# Substitutions in a minibinder for a gamma-glutamylcyclotransferase family protein

Our target is a gamma-glutamylcyclotransferase family protein from Desulfolutivibrio sulfodismutans, or possibly one domain of it: MTGDGEAPTLIFVYGTLRRGFCNHHLVRRAGFLGRGETVERLVMHVAGQIPFVHAAEAAYPIVGEVYAVDAATLAALDRLEDHPHWYVRTLATIRMEDGRDLAAQIYLCRRPEGRRAPGGDYAGLPGIL

The site consists mostly of loops, with some strand and helix, and mixes nonpolar, polar and charged side chains.

We start from a helical minibinder of 73 residues: MIKELEELREELKEVVKESGGDEFYKRLLKRYEEAEEEHIKSGSKKLSPSFQRLVRRVRNFANNFFHWLKRQQ

The predicted pose of the binder on its target:
Amino acid sequence: MTGDGEAPTLIFVYGTLRRGFCNHHLVRRAGFLGRGETVERLVMHVAGQIPFVHAAEAAYPIVGEVYAVDAATLAALDRLEDHPHWYVRTLATIRMEDGRDLAAQIYLCRRPEGRRAPGGDYAGLPGIL
Amino acid sequence: MIKELEELREELKEVVKESGGDEFYKRLLKRYEEAEEEHIKSGSKKLSPSFQRLVRRVRNFANNFFHWLKRQQ
Repeated sequence: MTGDGEAPTLIFVYGTLRRGFCNHHLVRRAGFLGRGETVERLVMHVAGQIPFVHAAEAAYPIVGEVYAVDAATLAALDRLEDHPHWYVRTLATIRMEDGRDLAAQIYLCRRPEGRRAPGGDYAGLPGIL
Repeated sequence: MIKELEELREELKEVVKESGGDEFYKRLLKRYEEAEEEHIKSGSKKLSPSFQRLVRRVRNFANNFFHWLKRQQ
């Protein structure tokens, strides 16, 4: 029984929380729903090893993964992302690889830094892997 | 607490060095050093909420960098 009296929150992760990256341990026990991309076109910047996604430019879909997280995990993610001070958690529509559209929360940056990425897949960017 | 702040500053300096002087990490180090100096100058024993958040962010970014660096081996 996965319900503890609260419905899980769907979180879309596109950076260091994805499988294979340093913060993935925070969602390791969460329900993995699959890979997808944002229906909205957004823009990614990268500074150092850190991605920043923001809505100032409608450039391309952002590629990532959707997880169903409980309240404790959500609090840990908000602390990691310094929500709402550094990143703001916002609802977005995610087109899943299986064709479904899911509403999920995404962390968007208010003040992006670094070089503009040519596409929205953090894992495919030069110098990231 | 002062020792822990110094240790994190030294860790961030190592990130700057190992990144080849990456501008983002250099700016982050400068912000951290300025906040650390302001804290000392304030005379307060407690970190401001904003400095506490900066410390957590620096720790996360440094951890991310070294995790990435280890994968390059």

All structures and binding effects here are computed, not measured, and may be mistaken. Each step alters the incumbent, the best binder so far, and is judged against it.

## F61->L

Problem: Binder F61, in helix 3, rests against target I50 and W86. Does F61->L favour binding or disfavour it?

Solution: Neither, the prediction suggests, so the incumbent stays. Leucine reaches both partners, making the ring seem dispensable, although binder N64 loses touch with target I50.

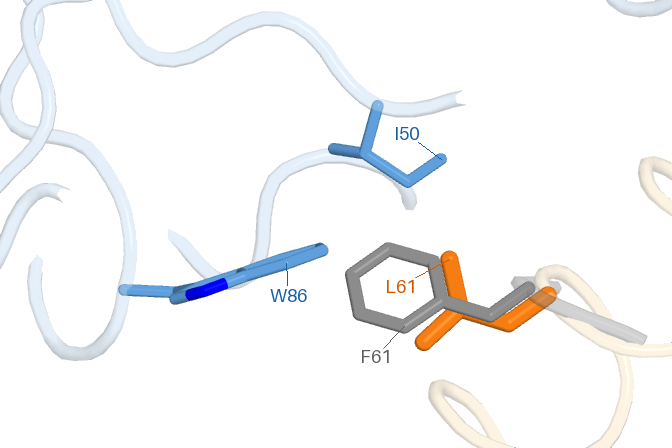
F61->L beside target I50 and W86, with the old side chain gray, the new one orange and target residues blue. These views use one predicted model apiece and draw its polar contacts as dashes; a bond that most other predictions lack is treated as absent in the text.

## F24->Y

Problem: Binder F24, in helix 2, nestles against target A47, F52 and E113. Is F24->Y worth pursuing?

Solution: No, predicted binding is far worse. No reliable pose emerges; perhaps this snug patch cannot accommodate an added hydroxyl.

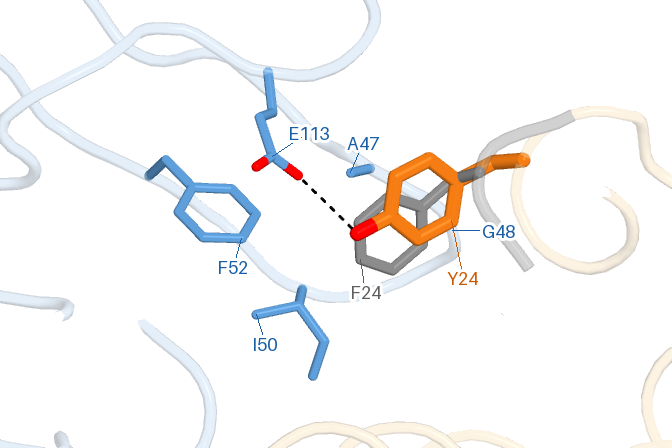
F24->Y with target A47, F52 and E113.

## Y25->N

Problem: Binder Y25, in helix 2, lies on target G48 and hydrogen-bonds to the Q49 backbone. Does Y25->N weaken or strengthen the grip?

Solution: It greatly weakens the predicted grip, leaving the placement uncertain. Asparagine can form hydrogen bonds, but probably lacks the reach and flat surface needed here.

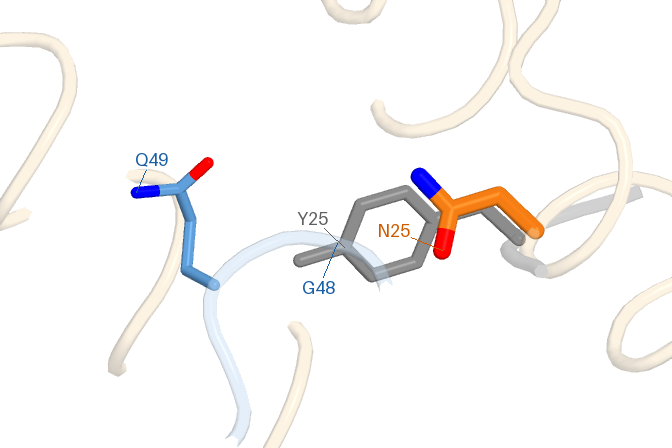
Y25->N laid onto the incumbent's pose, near target G48 and Q49.

## R53->Q

Problem: Binder R53, in helix 3, forms a salt bridge with target D82 and leans on H85. What does R53->Q do to binding strength?

Solution: Computed strength falls sharply. There is no dependable structure, but a neutral glutamine cannot keep the salt bridge, which may explain the drop.

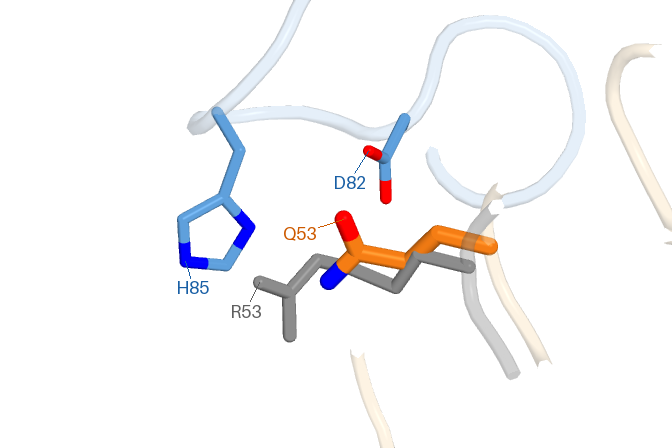
R53->Q with target D82 and H85.

## R57->G

Problem: Binder R57, a helical turn along, also pairs with target D82 and lies against W86. Is the R57->G variant a weaker or stronger partner?

Solution: Far weaker, by prediction, and its position is unresolved. Glycine removes both charge and packing surface, and may loosen the helix.

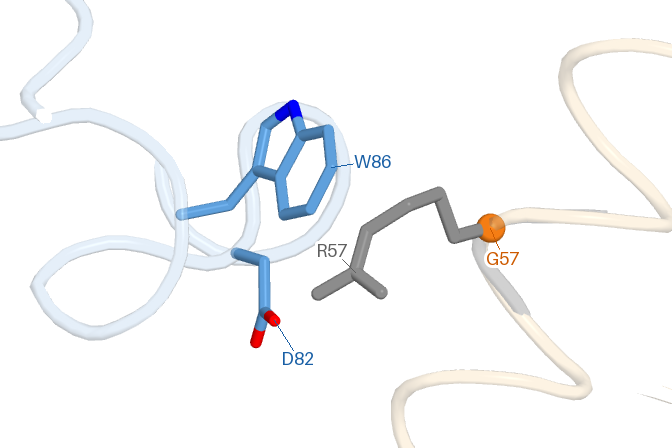
R57->G laid onto the incumbent's pose, near target D82 and W86.

## D22->N and N64->E

Problem: Binder loop residue D22 grazes target G48, while binder N64, in helix 3, meets target C22 and I50. Do D22->N and N64->E cost affinity?

Solution: Yes, much predicted affinity is lost, with no trustworthy pose. A charge beside nonpolar partners is a plausible cause, but neither substitution is tested alone.

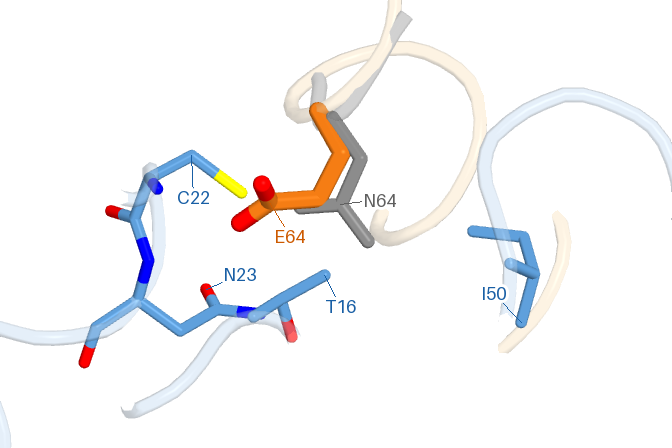
N64->E laid onto the incumbent's pose, near target C22 and I50.

## R31->W and Q72->K

Problem: Binder R31, in helix 2, forms a salt bridge with target E113; binder Q72, in helix 3, brushes target L129. Do R31->W and Q72->K favour binding or disfavour it?

Solution: They disfavour it in the prediction. K72 hydrogen-bonds to the target's L129 backbone, but W31 finds no lasting partner. The lost bridge or added bulk may outweigh the new bond, though the effects are not separated.

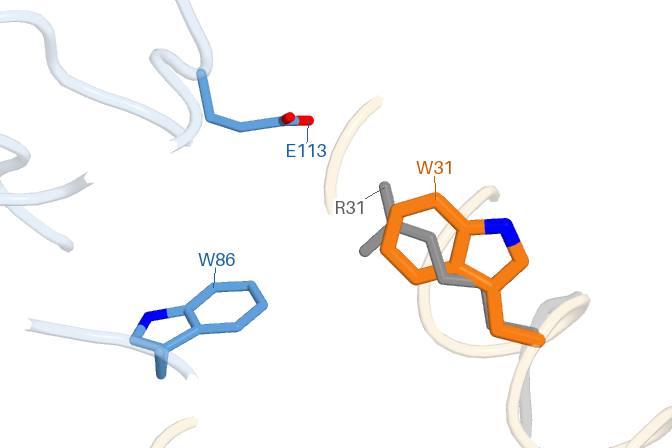
R31->W with target W86 and E113.

## R53->N

Problem: Return to binder R53, against target D82 and H85. Is R53->N worth pursuing?

Solution: No, it is expected to bind far worse. Asparagine touches and hydrogen-bonds to D82 but misses H85. As with glutamine, a neutral amide seems a poor replacement for arginine's charge and length.

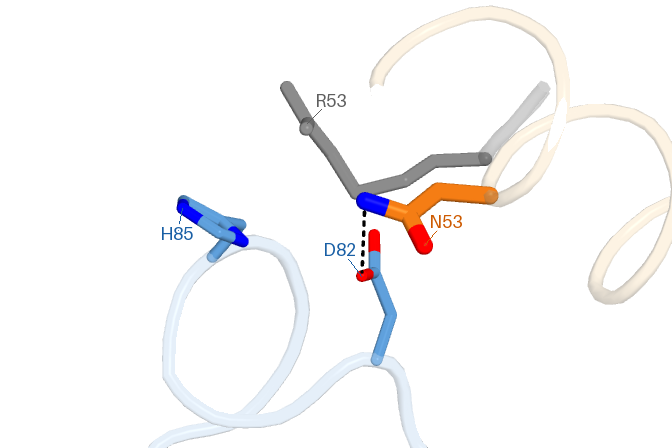
R53->N with target D82 and H85.

## R27->L and N60->S

Problem: Binder R27, in helix 2, pairs with target E113. Binder N60, in helix 3, hydrogen-bonds to target N23 and touches L80. Do R27->L and N60->S weaken or strengthen the grip?

Solution: The modelled grip weakens greatly, and no clear arrangement emerges. Leucine has no charge and serine may be too short; either could be responsible.

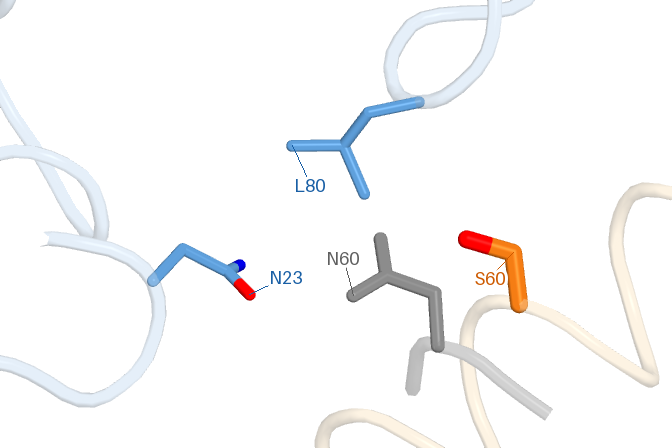
N60->S with target N23 and L80.

## F24->M

Problem: Recall that binder F24 contacts target A47, F52 and E113. Identify the impact of F24->M on binding strength.

Solution: Predicted strength drops steeply, without a convincing pose. Methionine is hydrophobic too, so the patch may need the ring's rigid, flat shape.

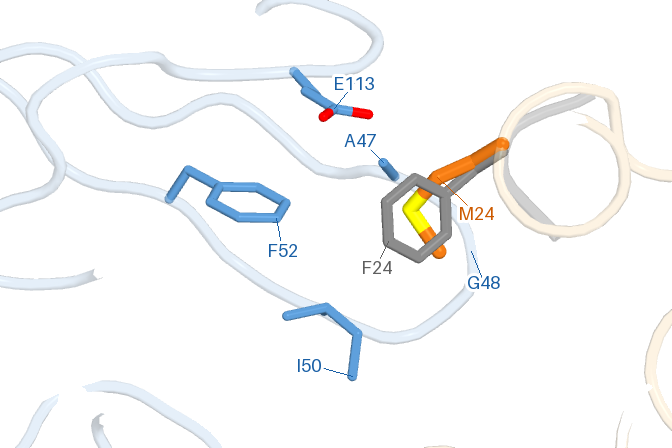
F24->M laid onto the incumbent's pose, near target A47, F52 and E113.

## R27->H and R57->K

Problem: Binder R27 pairs with target E113, and binder R57 meets target D82 and W86. Do R27->H and R57->K make a weaker or stronger partner?

Solution: A far weaker one is predicted, with uncertain contacts. Histidine is mostly neutral, and lysine lacks arginine's flat guanidinium group, so either salt bridge might suffer.

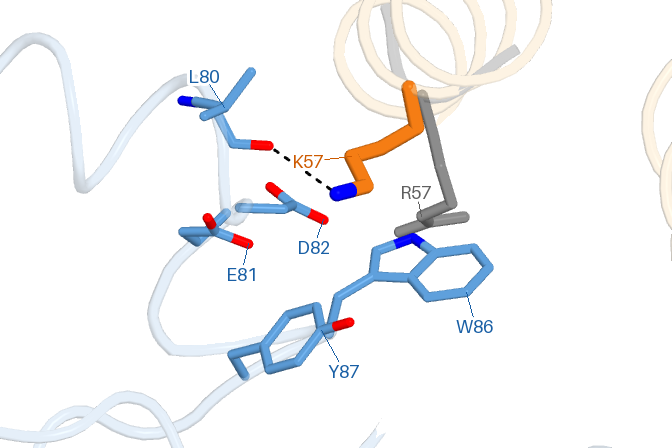
R57->K with target D82, W86 and their neighbours.

## R56->T and R57->N

Problem: In binder helix 3, R56 lies along target R79, and R57 engages target D82 and W86. Is affinity lost with R56->T and R57->N?

Solution: Yes, computed affinity falls heavily, and the binder cannot be placed reliably. Losing R57 may suffice, as the glycine variant suggests, though threonine could contribute.

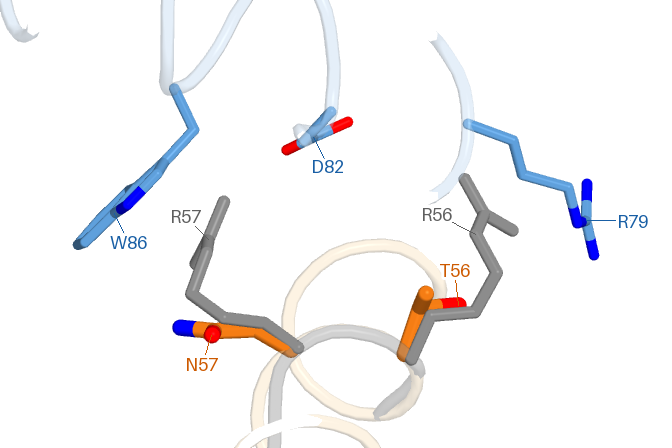
R56->T and R57->N laid onto the incumbent's pose, near target R79, D82 and W86.

## F24->L and R27->F

Problem: Binder F24 sits against target A47, F52 and E113, and binder R27 pairs with that same glutamate. Do F24->L and R27->F favour binding or disfavour it?

Solution: They strongly disfavour predicted binding, leaving no firm pose. Altered packing, the missing charge, or both may be the cause.

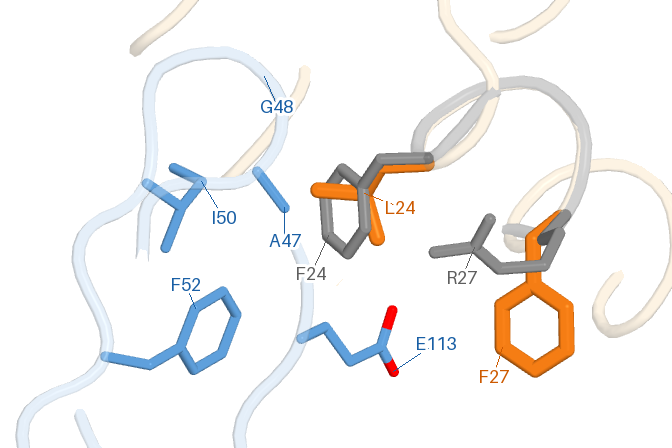
F24->L and R27->F laid onto the incumbent's pose, near target A47, F52 and E113.

## D22->H and R27->K

Problem: Binder D22 skims target G48, and binder R27 bridges to target E113. Is D22->H with R27->K worth pursuing?

Solution: No, modelled binding is far worse and the contacts are unresolved. Lysine keeps the charge, so arginine's geometry may matter, or histidine may disturb the binder's loop.

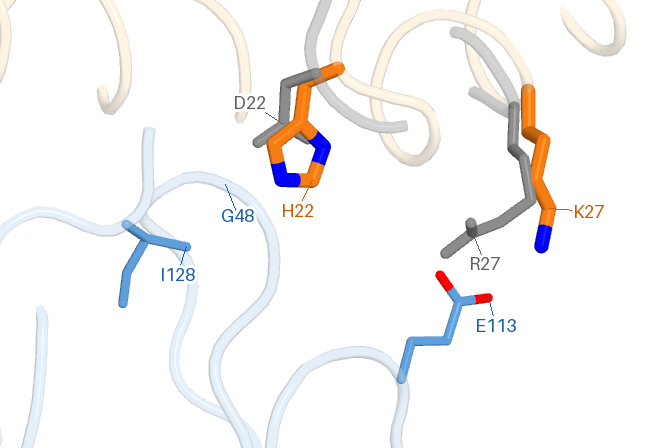
D22->H and R27->K with target G48, E113 and I128.

## V16->I and H67->F

Problem: Binder V16, in helix 1, has no consistent target contact; binder H67, in helix 3, touches target C22. Do V16->I and H67->F weaken or strengthen the grip?

Solution: They strengthen the predicted grip, and both enter the new incumbent. I16 still has no steady partner, while F67 spreads across target G20, F21 and C22. Broader nonpolar packing is the likely reason, although an indirect effect of I16 remains possible.

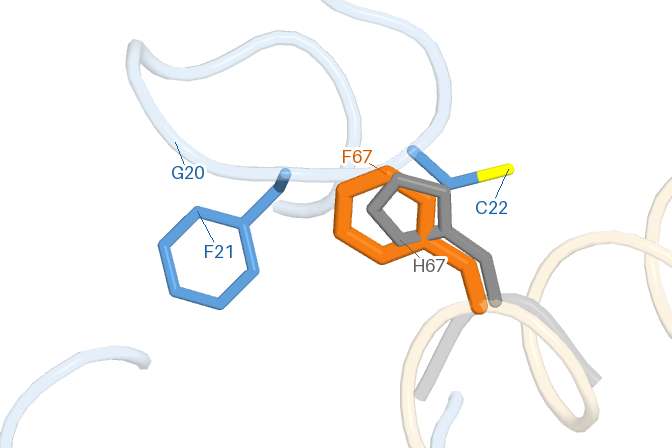
H67->F with target G20, F21 and C22.

## N64->V

Problem: In this incumbent, binder N64 touches target C22 and I50 and hydrogen-bonds to the Q49 backbone. How does N64->V affect binding strength?

Solution: Predicted strength increases, and this variant becomes the incumbent. Valine fits against target T16, C22, Q49 and I50. Target Q49 also gains a hydrogen bond from binder Y25 and packing from binder F65. A compact hydrophobic group apparently suits this spot well enough to offset the lost backbone bond.

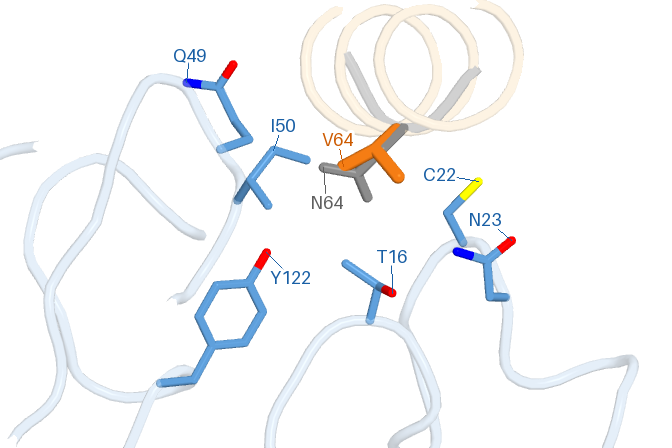
N64->V with target T16, C22, Q49 and I50.

## R31->L

Problem: Binder R31 now only grazes target W86 and E113. Is the R31->L variant a weaker or stronger partner?

Solution: Apparently neither, by prediction, so the incumbent stays. Leucine makes no stable target contact, and the two contacts just gained by binder Y25 and F65 disappear. Arginine probably contributes little here, but the contacts do not explain why those other losses are tolerated.

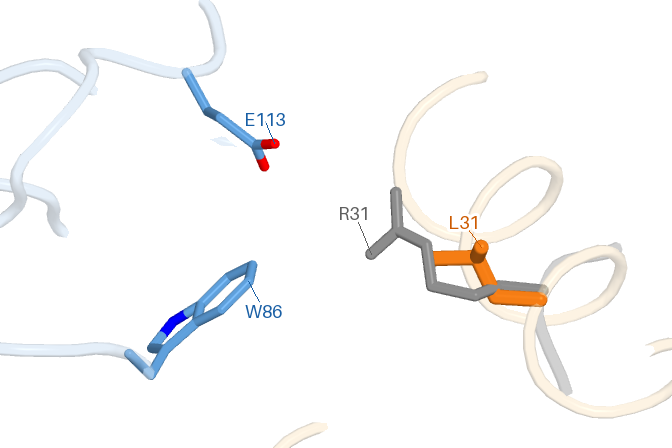
R31->L with target W86 and E113.

## What this target wants

The best design carries V16->I, H67->F and N64->V. It has a confidently modelled interface and is predicted to bind far better than the start.

Its sequence: MIKELEELREELKEVIKESGGDEFYKRLLKRYEEAEEEHIKSGSKKLSPSFQRLVRRVRNFANVFFFWLKRQQ

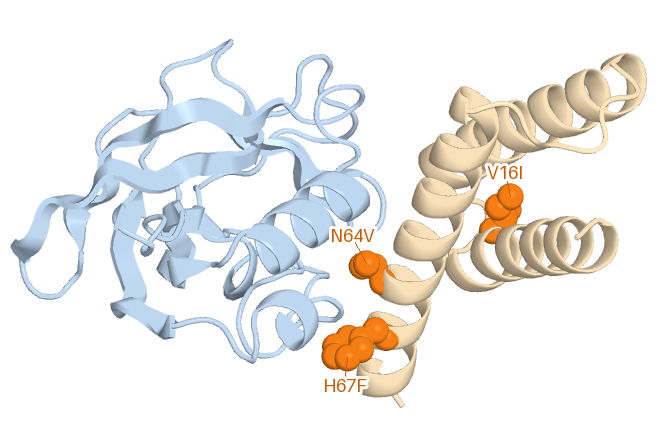
The final complex, with the target pale blue, the binder pale orange and the substituted side chains as orange spheres.

On binder helix 2, the predictions favour phenylalanine at 24 against target A47 and F52, and tyrosine at 25 along target G48 and Q49. On helix 3, they favour arginines at 53 and 57, which share target D82 and lean on its aromatic neighbours. Binder R27, R56 and N60 look worth keeping, though they are only ever changed alongside another residue.

Around target C22, the predictions favour nonpolar side chains: valine at binder position 64 and, probably, phenylalanine at 67. Binder W68 and R71 add hydrogen bonds to the target's backbone, but their importance is untested. Binder positions 61 and 31 each tolerate leucine in the design where it is tried.

The predictions argue against reshaping binder F24, shortening Y25 or neutralising the arginines facing target D82, and, more tentatively, against placing an acid at binder position 64.